Scientist: The target is the bacterial glutathione S-transferase GST-6.0: MSITLHHVPFSRSFRVLWLLEELGLSAQIVMHSIRAGTMRQPDMRALSPAGRVPALEIDGMCLFESGAIVEYLAETHPEAGLAALPGTPDRARYLQMVHFAETQASLLEQLNMSHVFLRDPAQASPTVIKLTTMRLHATLGALESLLGDQEFLLAQGFSAADIMMGFNLFAAPYYVDLAEFPKLCAYRDRIAARPAYVAARAKDGEQEFYTQDFYPVPEGA

The starting binder is a nanobody: QVQLVESGGGLVQPGGSLRLSCAASGFPGVMASFKSMGWFRQAPGQGLEAVAAISRSGDDTYYADSVKGRFTISRDNSKNTLYLQMNSLRAEDTAVYYCAALRLDEERPPHVELYWGQGTLVTVSS

In silico complex, binder last:
Amino acid sequence: MSITLHHVPFSRSFRVLWLLEELGLSAQIVMHSIRAGTMRQPDMRALSPAGRVPALEIDGMCLFESGAIVEYLAETHPEAGLAALPGTPDRARYLQMVHFAETQASLLEQLNMSHVFLRDPAQASPTVIKLTTMRLHATLGALESLLGDQEFLLAQGFSAADIMMGFNLFAAPYYVDLAEFPKLCAYRDRIAARPAYVAARAKDGEQEFYTQDFYPVPEGA
Amino acid sequence: QVQLVESGGGLVQPGGSLRLSCAASGFPGVMASFKSMGWFRQAPGQGLEAVAAISRSGDDTYYADSVKGRFTISRDNSKNTLYLQMNSLRAEDTAVYYCAALRLDEERPPHVELYWGQGTLVTVSS
């Protein structure tokens, strides 16, 4: 089975890179660069119409949307036990957490746009940054409560829901101090301790986004 | 500062064995500061491949399909050393092998830090 992942370091395509390691699947990794504009090339647009990563080539088919790819791979490799299949006790929570992780990642993307990707930083809206940061903070508080004393998001253990959400917890510290969420800090530590996570990080590549360790809400917002 | 140094590479015949070592240094307890460690390899003209990884406790391990049953990763925290035992070596195992360690920096904001060794060459040839 031939698998090719189109990937940008430190982006949502890392979710797919990490899942492939958790599944023990080999893949060719095609590196893309936002700075070099490689995702806007005609060959890439044929695979991913919006010119975004991840894009997964598998058996002549190409899938996009990290959440869709993660659910697809987890469900088509059920022996790994990373999906909560229909009719199982964790199914409703699994769906909730997979989609909640994307809601949270969209807030992270909005903050990336405002703090990192604007050609002119003076075009940023301090009010929109403040409101988006407050919403992100609220999702972290909700996640802290939903995780509770569990090791991972599902009662069954580690799952694709943790793949989806786990990525967010390494991006969120650029915008919100996680120290006030001790259960999330411990959860992030458990994720970092997973050997497949280390393997995925080693293949991730060098990021081209962040120039600061932390991006505060602007004063006067 | 944090350094990883690999050793134990060399020339070996198909079917033979080698043990790679990775010595970690930098400060007291450096080995315990790593959340996970692993071995990676790069053959001529090929991309980087994750070979094996191990958690801080040693209880969780990962192996690439190509090496399962032949390679064993282990760590000895008292010696600040990571090991890769490679048995039943094949020509396809010829590569430069790298040690890597992942640390979650506790500074605000915390950062994922990935450290690499310089590599050690393994050649499997008659």

Numbering runs sequentially along each chain, with no antibody scheme. How does this design sit?

Colleague: All structures and binding outcomes here are computed, not measured. The binder's CDR2 gathers around target Pro195, while its framework lies against Ala199 and Ala202. In CDR1, Lys35 forms a salt bridge with target Asp189, and Ser36 hydrogen-bonds to the target backbone. CDR3 reaches across target Tyr197 and Arg201 to Phe170, Pro173 and Asp213.

Scientist: Is p.Ser36Tyr with p.Ile54Met a gain-of-affinity pair in the binder?

Colleague: No, predicted affinity falls sharply. Ser36 bonds to the backbone of target Ala192 and Ala193 and rests against Val198, while Ile54 in CDR2 only grazes Pro195. The candidate cannot be placed reliably, so its new contacts are unknown, and this pair alone cannot tell us which mutation is responsible.

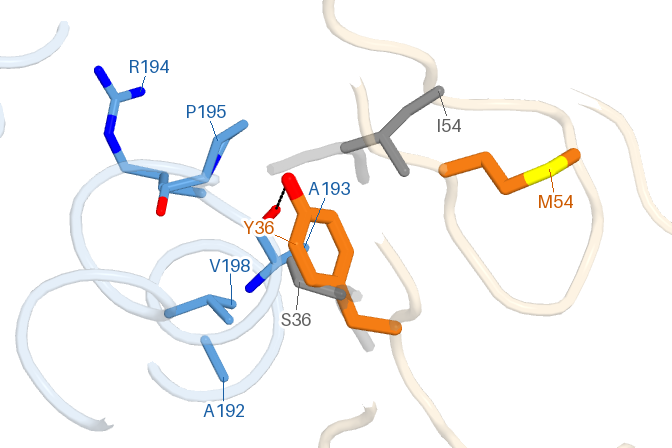
Binder p.Ser36Tyr and p.Ile54Met near target Ala192, Ala193, Pro195 and Val198, with old side chains gray, new ones orange and target residues blue. Only one of the repeated predictions is pictured each time, with dashes for its possible hydrogen bonds; some don't hold up in repeat predictions, and the text doesn't count them.

Scientist: Does p.Ser36Phe alone improve binding?

Colleague: No, predicted binding is far worse, with no dependable pose. Phenylalanine removes serine's hydroxyl and adds a ring, which probably cannot fit so close to the target backbone.

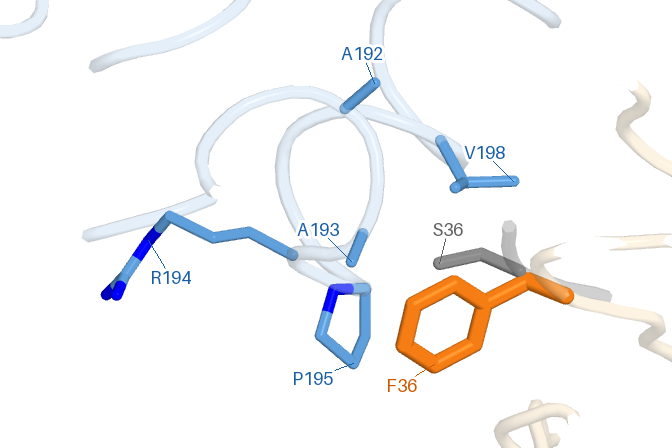
Binder p.Ser36Phe near target Ala192, Ala193 and Val198.

Scientist: With p.Ser36Trp, would the complex be more or less stable?

Colleague: Much less stable in the prediction, and its arrangement is uncertain. Tryptophan is bulkier still, supporting the inference that this position lacks room for an aromatic ring.

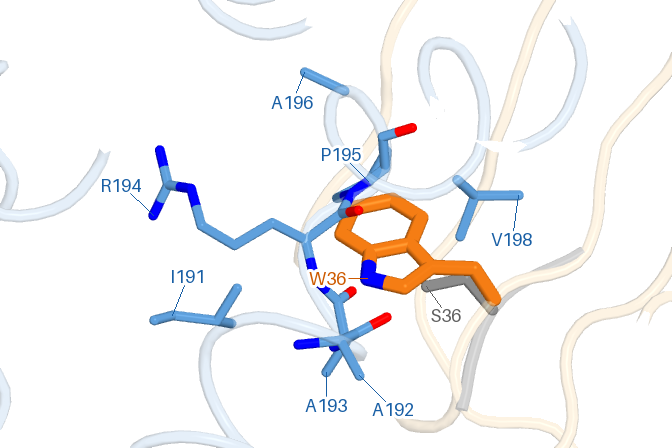
Binder p.Ser36Trp laid onto the earlier pose, near target Ala192, Ala193 and Val198.

Scientist: Is p.Leu104Gly a gain-of-affinity mutation?

Colleague: No, it reduces predicted affinity. Leu104 in CDR3 only brushes target Phe170, Arg188 and Asp189, yet the glycine candidate has no trustworthy placement. Losing even that hydrophobic cover may matter, or glycine may make the loop too flexible.

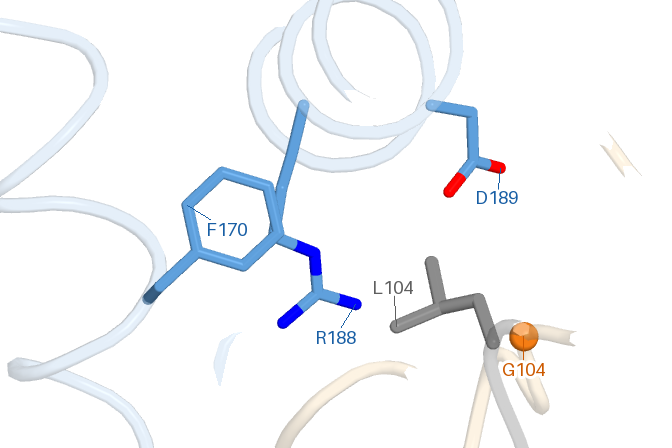
Binder p.Leu104Gly near target Phe170, Arg188 and Asp189.

Scientist: Does p.Ala53Val improve binding?

Colleague: No, it's predicted to be roughly neutral. Either side chain at this CDR2 position rests on target Pro195. Binder Arg108 gains a contact with target Asp213, without evident benefit. The starting design remains the running best.

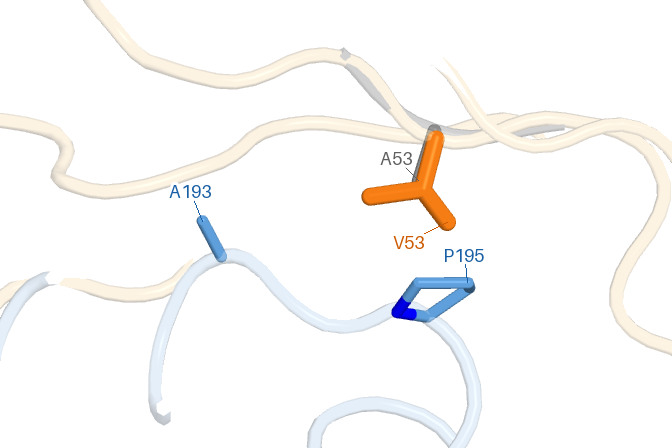
Binder p.Ala53Val near target Ala193 and Pro195, with the old binder laid onto the new pose.

Scientist: If p.Leu114Trp went in, would the complex be more or less stable?

Colleague: Far less stable, as modelled. Leu114 in CDR3 lies against target Ala202, whereas tryptophan yields no convincing pose. Both are hydrophobic, so size or shape is the likely problem.

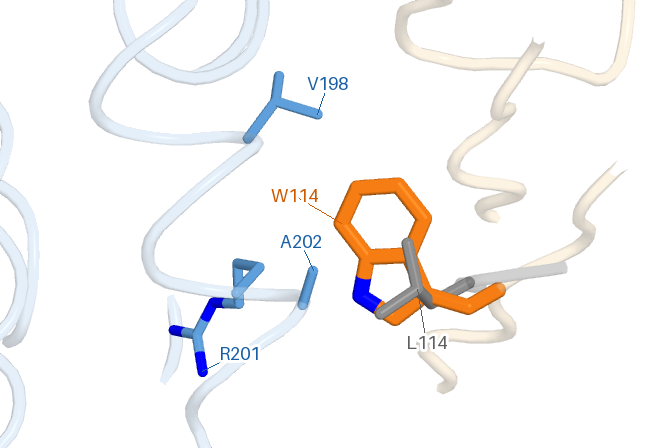
Binder p.Leu114Trp near target Val198, Arg201 and Ala202.

Scientist: Is p.Ala53Trp a gain-of-affinity mutation?

Colleague: No, computed affinity drops steeply, and the binder's position becomes uncertain. The space against target Pro195 apparently accepts alanine or valine, but not a large ring system.

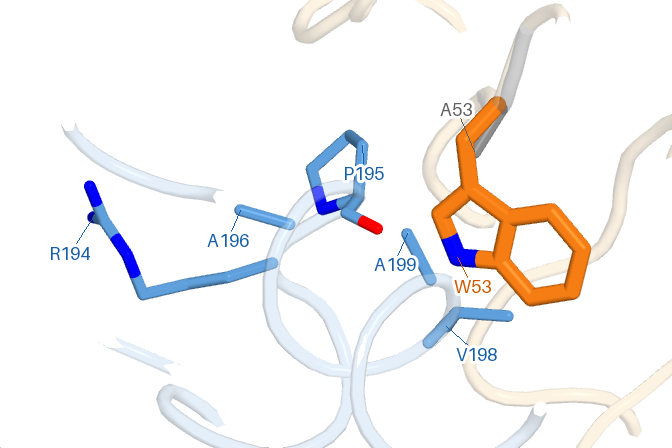
Binder p.Ala53Trp laid onto the earlier pose, near target Arg194, Pro195 and Val198.

Scientist: Does p.Ser36Gly with p.Ser55Thr improve binding?

Colleague: No, predicted binding is worse, and no reliable pose emerges. Glycine removes the hydroxyl suited to bonding with the target backbone, while threonine adds a methyl where CDR2's Ser55 meets target Pro195. Either could hurt, so neither takes the blame alone. The running best is still the starting design.

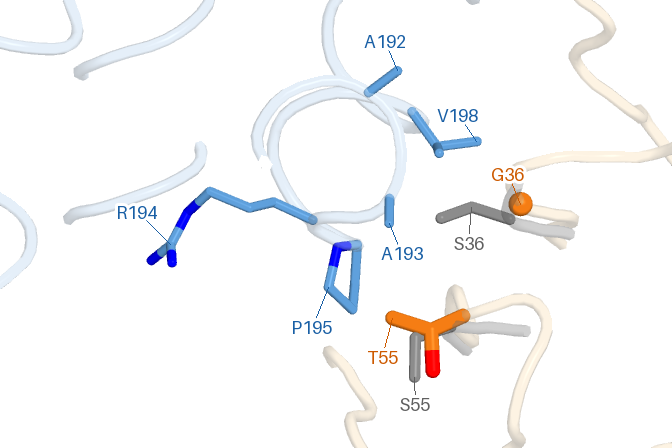
Binder p.Ser36Gly and p.Ser55Thr near target Ala192, Ala193 and Pro195.

Scientist: Would p.Lys35Val make the complex more or less stable?

Colleague: More stable by prediction, and it becomes the running best. Valine gives up lysine's salt bridge with target Asp189 but still touches that residue. Binder Arg56 takes over the bridge, despite coming near the like-charged target Arg188. Binder Ser36 gains packing against Ala192, while framework Phe40 and Trp116 lose their contacts with target Ala199 and Ala202. The shorter side chain may let the binder settle differently.

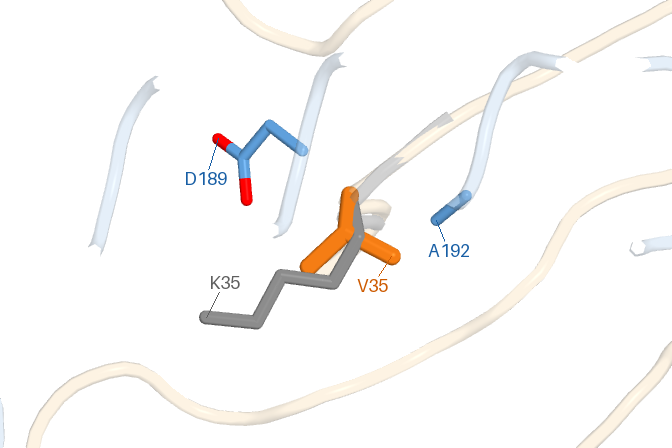
Binder p.Lys35Val near target Asp189 and Ala192, with the old binder laid onto the new pose.

Scientist: On that background, is p.Ser36Asp a gain-of-affinity mutation?

Colleague: No, it greatly reduces predicted affinity. Ser36 now bonds to the backbone of target Ala192 and nestles against Ala192 and Ala193, whereas the aspartate candidate has no credible placement. A carboxylate cannot donate a hydrogen bond and is costly to bury, which suggests that chemistry matters here as well as size. Serine stays.

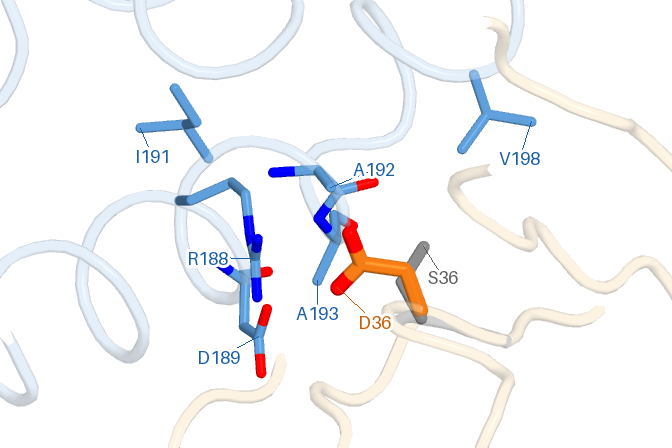
Binder p.Ser36Asp laid onto the earlier pose, near target Asp189, Ala192 and Ala193.

Scientist: Does p.His111Arg improve binding?

Colleague: Yes, predicted binding improves, and the mutation is kept. In the running best, His111 in CDR3 merely skims target Tyr174. Arginine forms a salt bridge with target Asp213, so its reach and positive charge plausibly explain the gain, even though binder Ser36 loses its packing against Ala192.

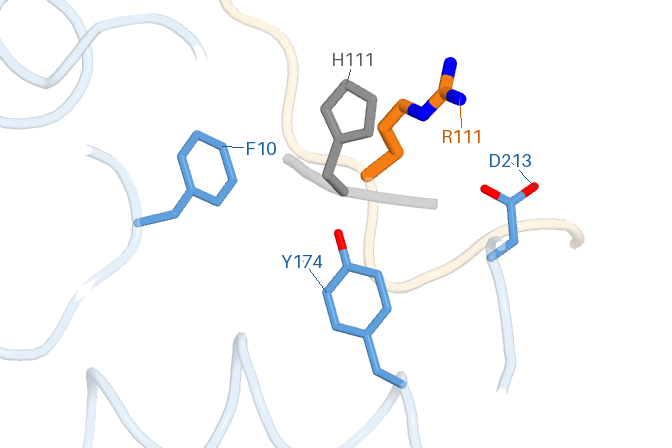
Binder p.His111Arg near target Phe10, Tyr174 and Asp213.

Scientist: With p.Ile54Trp and p.Asp60Asn, would the complex be more or less stable?

Colleague: Much less stable, the prediction says, so neither is kept. Ile54 lightly touches target Ala193, and tryptophan finds no lasting contact. Asp60 in CDR2 forms a salt bridge with target Arg190, although it sits near the like-charged Glu151. Asparagine loses the bridge and only grazes Glu151. Among other shifts, binder Tyr62 loses its bond to the Arg190 backbone and Val35 leaves Ala192, while Leu102 gains target Val198. The lost bridge is a plausible cause, but the tryptophan cannot be cleared.

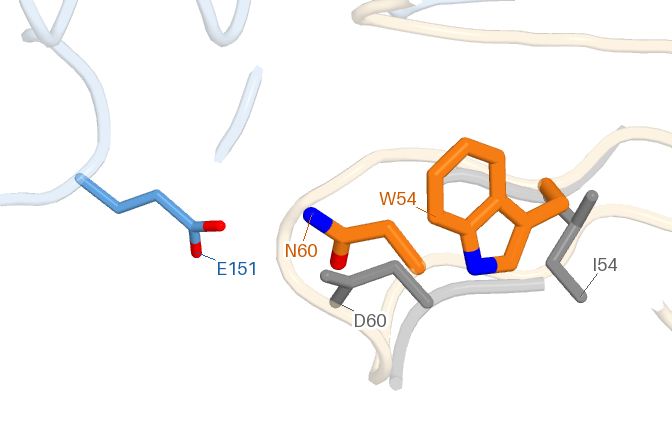
Binder p.Asp60Asn and p.Ile54Trp with target Glu151, the old binder laid onto the new pose.

Scientist: Is p.Ala32Lys with p.Thr61Leu a gain-of-affinity pair?

Colleague: Yes, predicted affinity improves, and both join the running best. Neither position 32 in CDR1 nor 61 in CDR2 touches the target consistently, before or after. The contacts don't explain this gain, and neither mutation can be credited separately.

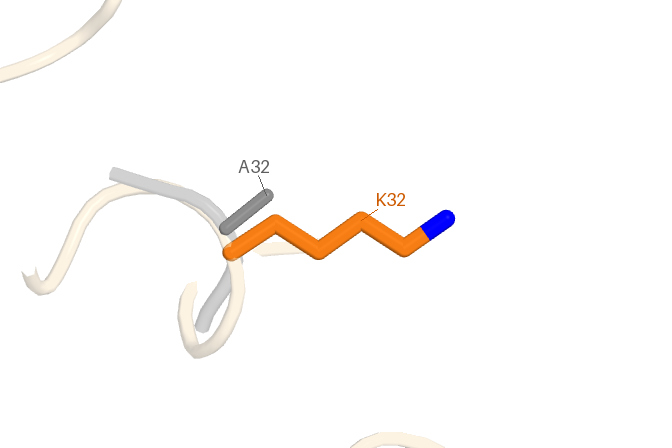
Binder p.Ala32Lys, with no target residue close enough to be drawn.

Scientist: Does p.Val112Ile improve binding?

Colleague: Yes, modelled binding improves, and it is carried forward. Val112 in CDR3 contacts target Phe170 and Arg201. Isoleucine keeps Phe170 and trades Arg201 for Phe10 and Tyr197. Its extra carbon probably fills this aromatic patch more snugly.

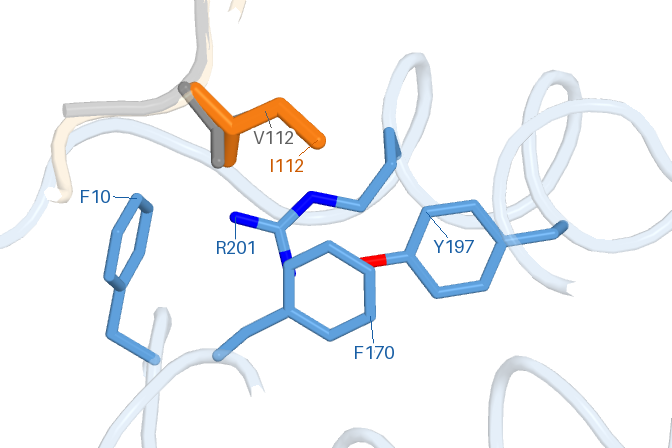
Binder p.Val112Ile near target Phe10, Phe170, Tyr197 and Arg201.

Scientist: If p.Val35Lys went in now, would the complex be more or less stable?

Colleague: Far less stable, as computed, so valine stays. Lysine regains its bridge to target Asp189, and framework Phe40 and Trp116 recover their earlier contacts. However, position 35 loses target Ala192, binder Ala50 loses Pro195, and binder Arg56 loses its own bridge to Asp189. This suggests that a salt bridge's worth depends on how the whole binder sits to make it.

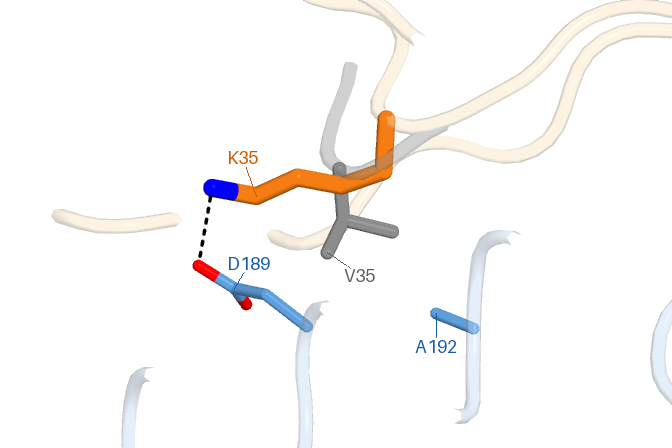
Binder p.Val35Lys near target Asp189 and Ala192.

Scientist: Which design is best overall?

Colleague: The one carrying p.Ala32Lys, p.Lys35Val, p.Thr61Leu, p.His111Arg and p.Val112Ile. It is predicted to bind far better than the start, with a confidently modelled interface.

Its sequence is: QVQLVESGGGLVQPGGSLRLSCAASGFPGVMKSFVSMGWFRQAPGQGLEAVAAISRSGDDLYYADSVKGRFTISRDNSKNTLYLQMNSLRAEDTAVYYCAALRLDEERPPRIELYWGQGTLVTVSS

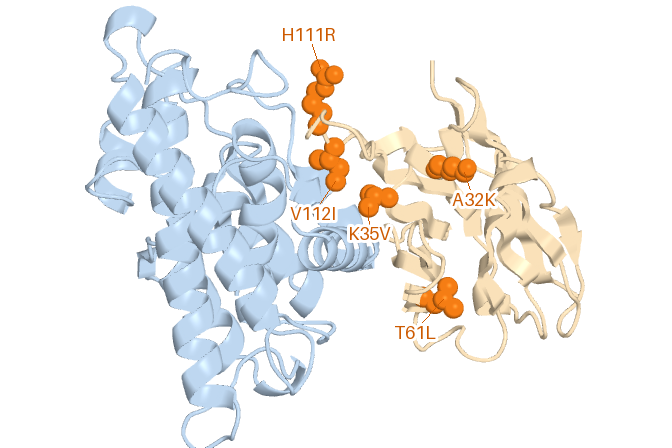
The whole final complex, with the target pale blue, the binder pale orange and side chains that differ from the start as orange spheres.

Scientist: What does this target want from a binder?

Colleague: In CDR1, the predictions favor valine over lysine at 35, beside target Asp189 and Ala192, and a small hydrogen-bonding serine at 36. Around target Pro195, they favor compact residues at binder 50 and 53, alongside Tyr62. The preferred design pairs binder Arg56, Asp60, Arg108 and Arg111 with target Asp189, Arg190, Asp177 and Asp213, respectively. Its CDR3 supplies aliphatic packing, with isoleucine at 112 against the aromatic patch and leucines at 102, 104 and 114.

The predictions argue against aromatics or aspartate at 36, tryptophan at 53 or 114, and glycine at 104. Less certainly, because these mutations come in pairs, they favor keeping the charge at 60 and including Lys32 with Leu61.